# Shaping a minibinder against an archaeal HxlR family regulator

A protein surface that mixes exposed hydrophobic side chains with lysines and small polar groups poses an awkward problem. A binder must cover the greasy parts while leaving each polar group either a partner or access to water. Such is the site on this target, a DNA-binding HxlR family transcriptional regulator from Methanococcus maripaludis.

Target sequence: MVTRVLFKKHVREVLELLGKHEELYFSEISELLGVHQGSLSRVMKELTDEKFIEKRKEEKDVALPKAYYALTKIGKTALDIYDIVNKMEKMQKEL

Starting minibinder, 91 residues: QSPIQRGRYVVRRGNRLVEIEFEGSFDSMEELIDHVEREVLARASGDEADAVREMLAFMRRARREGYSPKRVLDYLADQALEVEMEAAAEQ

A model of the two together, with the target as the first chain:
């Protein structure tokens, strides 16, 4: 279920970070969020399987090649859902 | 040069994954390798000790090639993700 995934632990943080930076290595995501790599790897797998993010490989020949992660169209659309959540929370606060 | 760096290495052994984790601040590959030998390998046994020895062999090759500790540790973290994703896909 798309909506269930979006509210799992760390998911919003990852998607928002990728929205801000366009593409990042896994190690950069872990570093910037301060999330344990083992916990983050399970999140990254689920987001990849559900098509919120995609893996991109380095195209140039390097001795230690790494993969980038970026939002798909679905992942970018998920950011709009978080904006709606923010608006709802603001409405609640003003009551 | 004070930042805490995190090391993570994951390999498959039979039908399970062996995971090695450690932390430290490393200014050179020599410091990284010494730390792993003294603090990680010394505390490991069985499949974990074998995994640490494989990681050390890789680190010694990376040192010969002139890579920094950060570059090596970032690469291992990215490879650990790949190993975990591949293992899950086989189910």
């Amino acid at each position: 279920m798309v909506t269930r995934v979006l509210f799992k632990k760390h998911v919003r943080e990852v998607l928002e970070l990728l929205g801000k930076h366009e593409e990042l290595y896994f190690s950069e995501i872990s570093e910037l969020l301060g999330v344990h790599q083992g916990s983050l790897s399970r999140v990254m797998k689920e987001l990849t399987d559900e098509k919120f993010i995609e893996k991109r490989k380095e195209e140039k020949d390097v001795a230690l090649p790494k993969a980038y992660y970026a939002l798909t169209k679905i992942g970018k659309t998920a950011l709009d859902i978080y904006d709606i959540v923010n608006k709802m929370e603001k409405m609640q606060k003003e009551l | 040069q004070s930042p805490i760096q995190r090391g993570r290495y994951v390999v498959r052994r039979g039908n399970r994954l062996v995971e090695i984790e450690f932390e430290g601040s490393f200014d050179s590959m020599e410091e990284l390798i010494d730390h792993v030998e003294r603090e990680v390998l010394a505390r490991a046994s069985g499949d974990e000790a074998d995994a640490v020895r494989e990681m050390l062999a890789f680190m010694r090759r990376a040192r010969r090639e002139g890579y920094s500790p950060k570059r090596v540790l970032d690469y291992l973290a990215d490879q650990a993700l790949e190993v975990e994703m591949e293992a899950a896909a086989e189910q």

All structures and effects on binding here are computed rather than measured, so they may be mistaken. Each candidate is built on the best design so far and compared with it. The starting design has no reliable placement on the target, so its residues have no contacts we can assign.

## Candidate 1: F58Y

This change adds a hydroxyl to F58, in the binder's second helix. Predicted binding is reduced, and phenylalanine stays. The variant has no dependable placement either, so contacts cannot explain the loss.

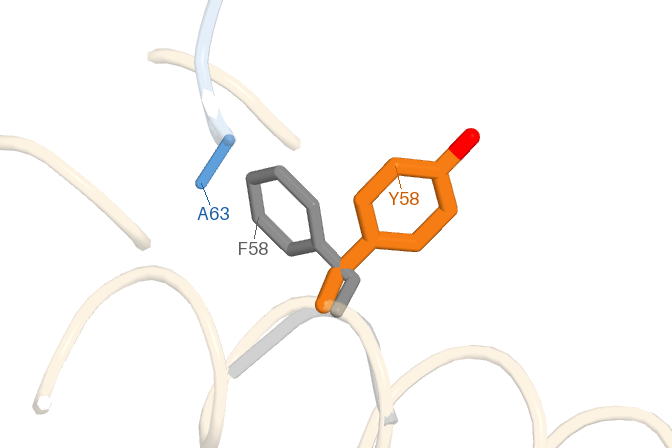
F58Y near target A63, with the old binder laid onto the new pose, the old side chain in gray, the new one in orange and the target in blue. These views use one predicted model apiece and draw its polar contacts as dashes; some don't hold up in repeat predictions, and the text doesn't count them.

## Candidate 2: R8K

On the binder's first strand, R8K keeps the positive charge but trades a flat guanidinium for an amine. The modelled interaction gets weaker, and the change is dropped. The docking remains uncertain, though the result suggests that charge alone is not enough here.

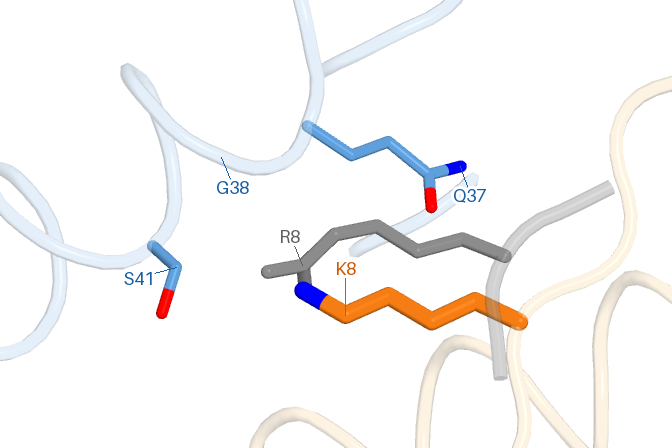
R8K with target Q37, G38 and S41.

## Candidate 3: E19D

E19D shortens an acidic side chain on the binder's second strand by one methylene. This is predicted to diminish binding, so glutamate remains. There are no trustworthy contacts to inspect, but aspartate generally suits strands less well, which may contribute.

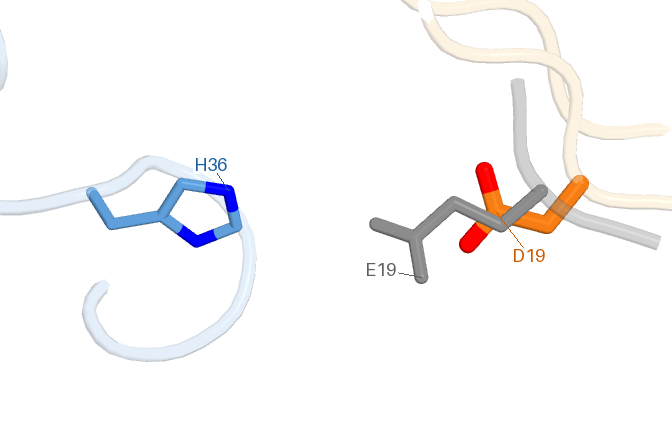
E19D with target H36.

## Candidate 4: A77R

In the binder's third helix, A77R replaces a methyl group with a long, positively charged side chain. Predicted binding falls, and alanine is retained. With the complex still undefined, we cannot tell whether bulk or charge is responsible.

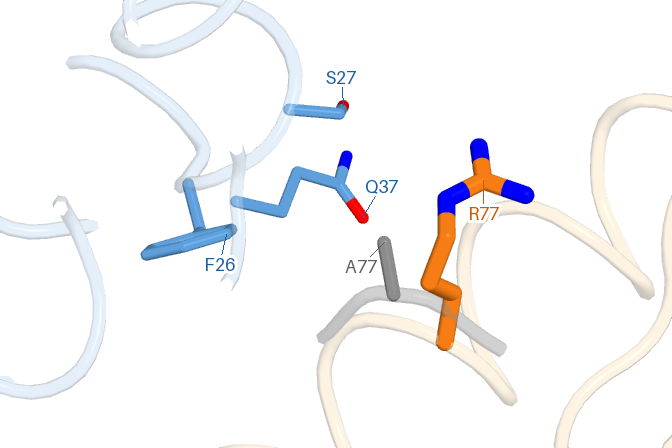
A77R near target F26, S27 and Q37.

## Candidate 5: Y67F and D78N

Y67F removes a hydroxyl from a binder loop, while D78N turns an acid on the third helix into a neutral amide. Together they weaken the modelled interaction, and neither is kept. No convincing placement emerges, and their effects cannot be separated.

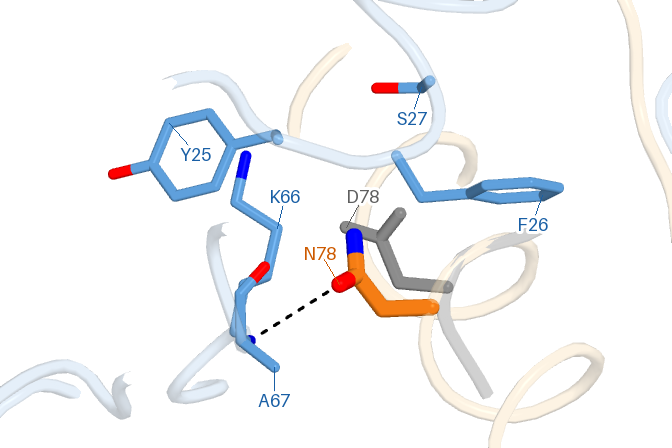
D78N with target Y25, F26, S27, K66 and A67.

## Candidate 6: Y75R

Y75R exchanges an aromatic ring on the binder's third helix for a flexible cation. Predicted binding is reduced, so tyrosine stays. Losing a broad packing surface could be costly, although there is no reliable complex in which to check.

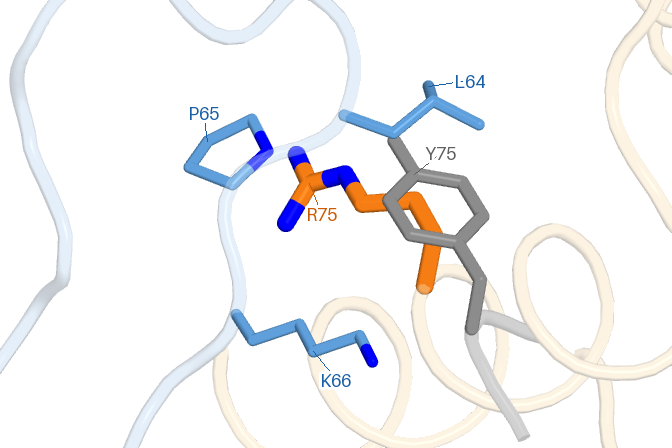
Y75R beside target L64, P65 and K66.

## Candidate 7: E19D and A89E

E19D returns, now with A89E, which adds an acid near the end of the binder's third helix. The pair is predicted to diminish binding and is set aside. The docking is unresolved, and we learn only that A89E does not rescue E19D.

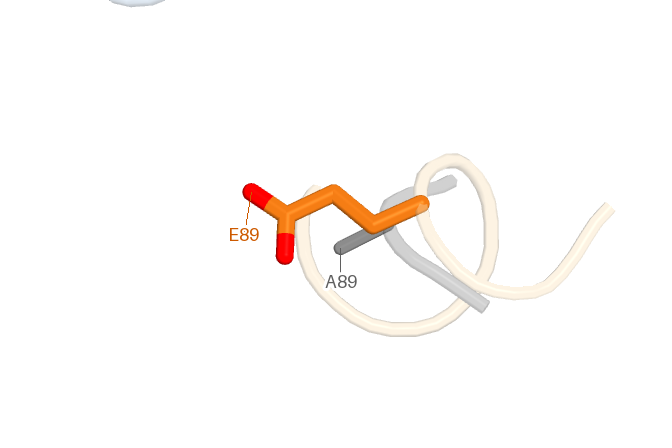
A89E, with no target residue close enough to be drawn.

## Candidate 8: Y67V and D78L

Y67V puts a smaller, branched side chain in the binder's loop, and D78L makes the helical position hydrophobic. The modelled interaction weakens, leaving the starting design in place. This variant also lacks a clear binding mode, and either change could be responsible.

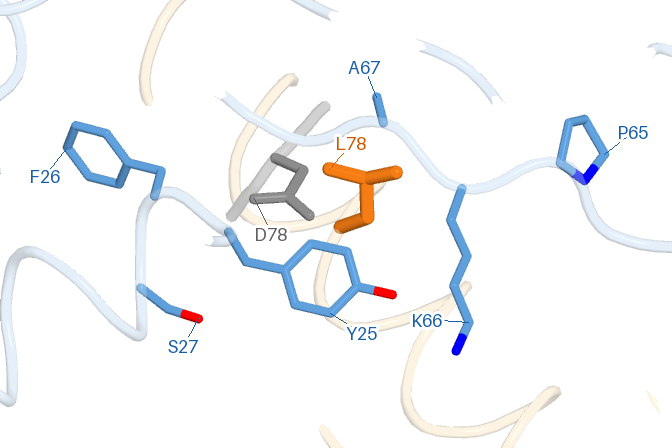
D78L among target Y25, F26, S27, P65, K66 and A67.

## Candidate 9: D78T

Here binder D78 changes on its own, to a neutral, beta-branched threonine. Predicted binding drops, and aspartate is retained. Contacts remain unknown, but the lost charge and threonine's poor fit to helices are both plausible causes.

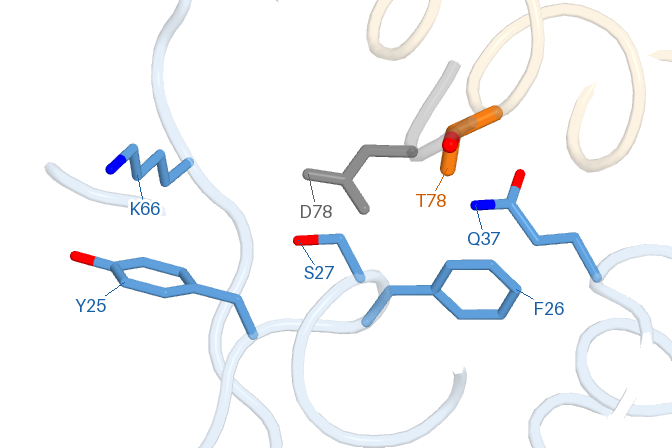
D78T with target Y25, F26, S27, Q37 and K66.

## Candidate 10: K70Y

K70Y swaps a lysine early in the binder's third helix for an aromatic side chain. The result is a weaker modelled interaction, and the change is discarded. No settled arrangement of the two proteins is available to explain why.

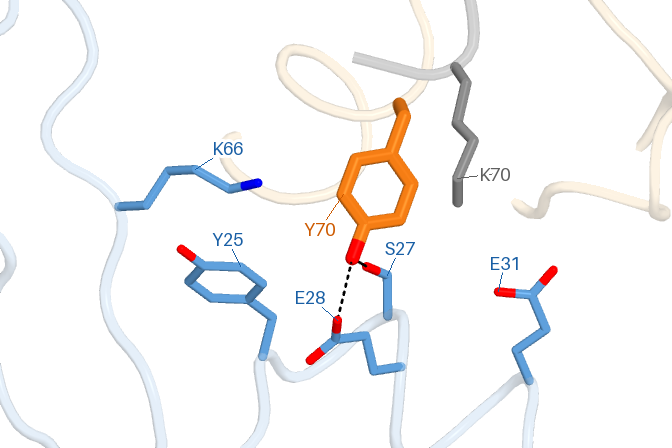
K70Y near target Y25, S27, E28, E31 and K66.

## Candidate 11: L81A

L81A trims a leucine on the binder's third helix, with no assignable contacts, to a methyl group. Predicted binding is improved, and this becomes the best design so far.

The binder now takes up a well-defined position, with A81 resting against target F26. A likely reading is that leucine is too bulky for the helix to settle beside that ring, whereas alanine allows a close approach and still offers a nonpolar surface.

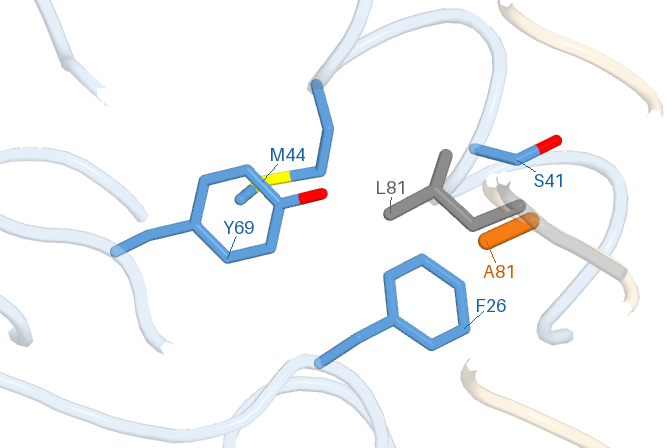
L81A with target F26, S41, M44 and Y69.

## Candidate 12: D78S

In the design carrying A81, binder D78 hydrogen bonds to the backbone of target S27 and lies against target K66. D78S substitutes a short, neutral side chain. Predicted binding is greatly reduced, and the change is rejected.

The binder no longer has a dependable placement. Serine can form hydrogen bonds, but it probably cannot stand in for a carboxylate beside this lysine-rich surface.

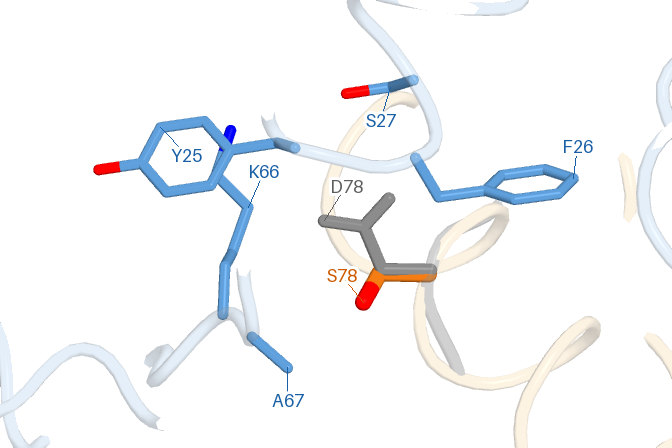
D78S laid onto the earlier design's pose, with target Y25, F26, S27, K66 and A67.

## Candidate 13: R71E and E84A

R71E reverses a charge on the binder's third helix, and E84A removes an acid farther along it. R71 touches target L64 and hydrogen bonds to its backbone, but sits near the like charge of target K66. E84 hydrogen bonds to target S41. With both changes, the modelled interaction gets much weaker, so neither is carried forward.

The docking becomes uncertain again. Removing polar anchors at well-separated points on the helix may unseat it, but this pair does not tell us which loss matters more.

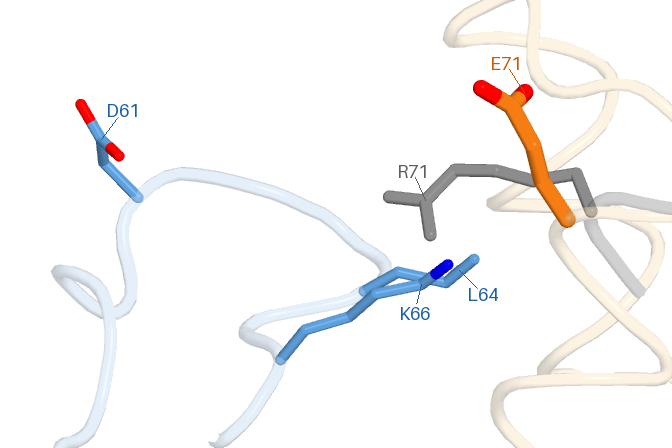
R71E with target D61, L64 and K66.

## Candidate 14: R61W

R61W places a tryptophan on the binder's second helix, where the arginine makes no persistent contact with the target. It is predicted to boost binding greatly, and joins L81A in the best design so far.

W61 lies against A63 and L64 in a target loop. The broad indole suits these nonpolar side chains, and covering them probably accounts for much of the gain.

The rest of the interface adjusts too. Binder R8 now meets target Q37, binder D78 forms a salt bridge with target K55, and binder D74 goes from simple packing to a hydrogen bond with target S27. Meanwhile, binder Y67 leaves target A63, and binder K70 loses its salt bridge to target E31.

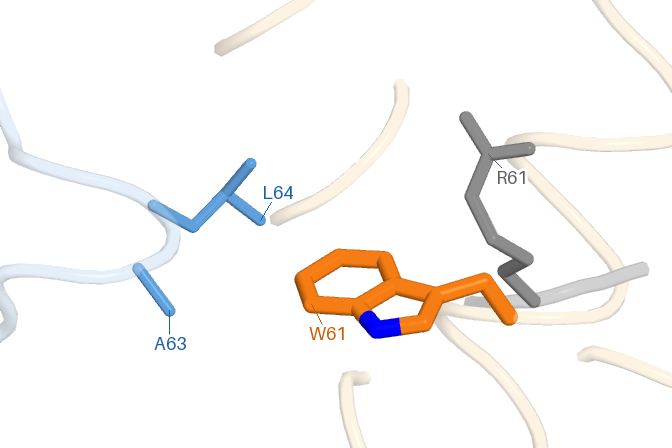
R61W beside target A63 and L64.

## Candidate 15: D78S

D78S is tried again, now with W61 present and binder D78 paired with target K55. The modelled interaction becomes far weaker, and aspartate stays.

Even with the tryptophan, the serine variant has no reliable position on the target. Every replacement tried at position 78, alone or in a pair, removes the negative charge and accompanies a loss of predicted binding, which points to the carboxylate as the useful feature.

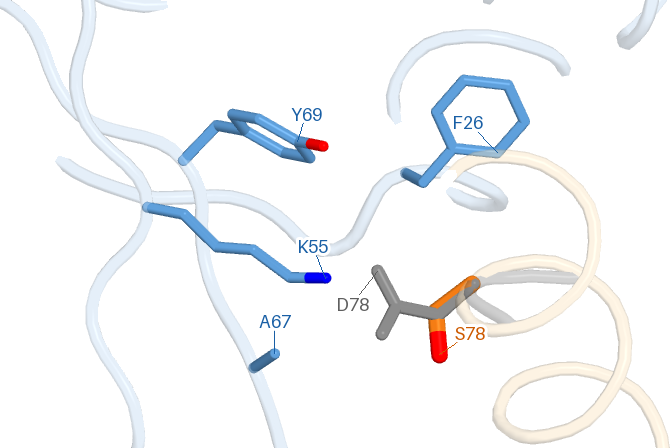
D78S superposed on the earlier design's pose, with target F26, K55, A67 and Y69.

## Candidate 16: V11Y and R71E

V11Y enlarges a residue on the binder's first strand that has no lasting target contact, and R71E again reverses the helical charge. At this point R71 forms a salt bridge with target D61, hydrogen bonds to the backbone of target L64, and presses against the similarly charged target K66. Predicted binding is improved, and both changes are kept.

Y11 makes no consistent contact either, and E71 only grazes target L64. Elsewhere, binder K70 and D74 gain hydrogen bonds to target Y25, with D74 also packing against it. Binder W61 loses contact with target A63, binder M85 with target M44, and binder D78 gives up its bridge to target K55.

Relief of repulsion near target K66 may let the helix settle toward Y25. However, neither change is tested alone, and Y11 could act through the binder's fold. The result casts suspicion on E84A in candidate 13, though the backgrounds differ.

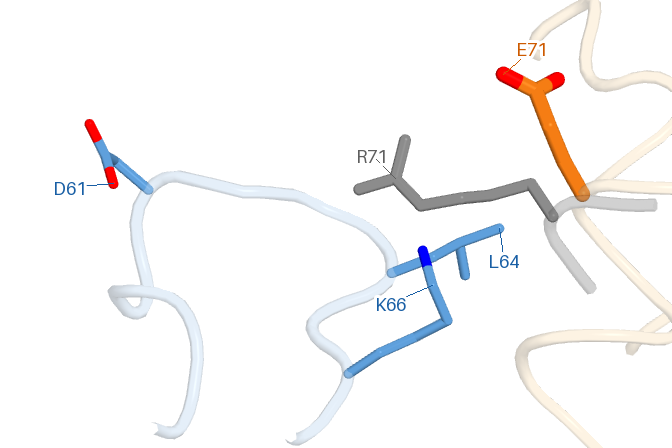
R71E near target D61, L64 and K66.

## The resulting design and what the target wants

The best design overall is candidate 16, which carries V11Y, R61W, R71E and L81A. Its predicted binding is much stronger than that of the start, and its modelled interface is well defined.

Final sequence: QSPIQRGRYVYRRGNRLVEIEFEGSFDSMEELIDHVEREVLARASGDEADAVREMLAFMRWARREGYSPKEVLDYLADQAAEVEMEAAAEQ

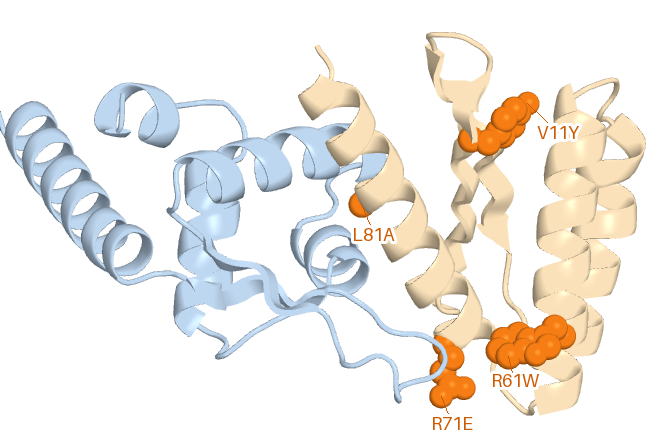
The whole final complex, with the target in pale blue, the binder in pale orange and side chains that differ from the start as orange spheres.

The predictions favor a binder whose third helix lies close along the target, with a small nonpolar residue at 81 against target F26 and an aspartate at 78. In the final complex, D78 forms a salt bridge with target K57, rests against K66 and hydrogen bonds to the backbone of A67. Its partners shift between designs, but a lysine is always among them.

They also favor aromatic cover for target L64, supplied by binder F58, W61, Y67 and Y75, with Y75 also reaching target P65. Tryptophan at 61 gives the largest predicted gain of any change tested alone.

Hydrogen bonds flank this packing: binder K70 to target Y25, D74 to Y25 and S27, E21 to H36, and E84 to S41. Binder R8 lies against target Q37, and binder M85 and A88 against target K45. Most of these roles are read from the structure without a separate test.

The predictions argue against leucine's bulk at binder position 81, a neutral residue at 78, arginine at 75 or 77, and tyrosine at 70. Even the conservative F58Y, R8K and E19D are disfavored. Above all, they favor room beside the target's F26, aromatic rings around its L64 and a carboxylate facing its lysines.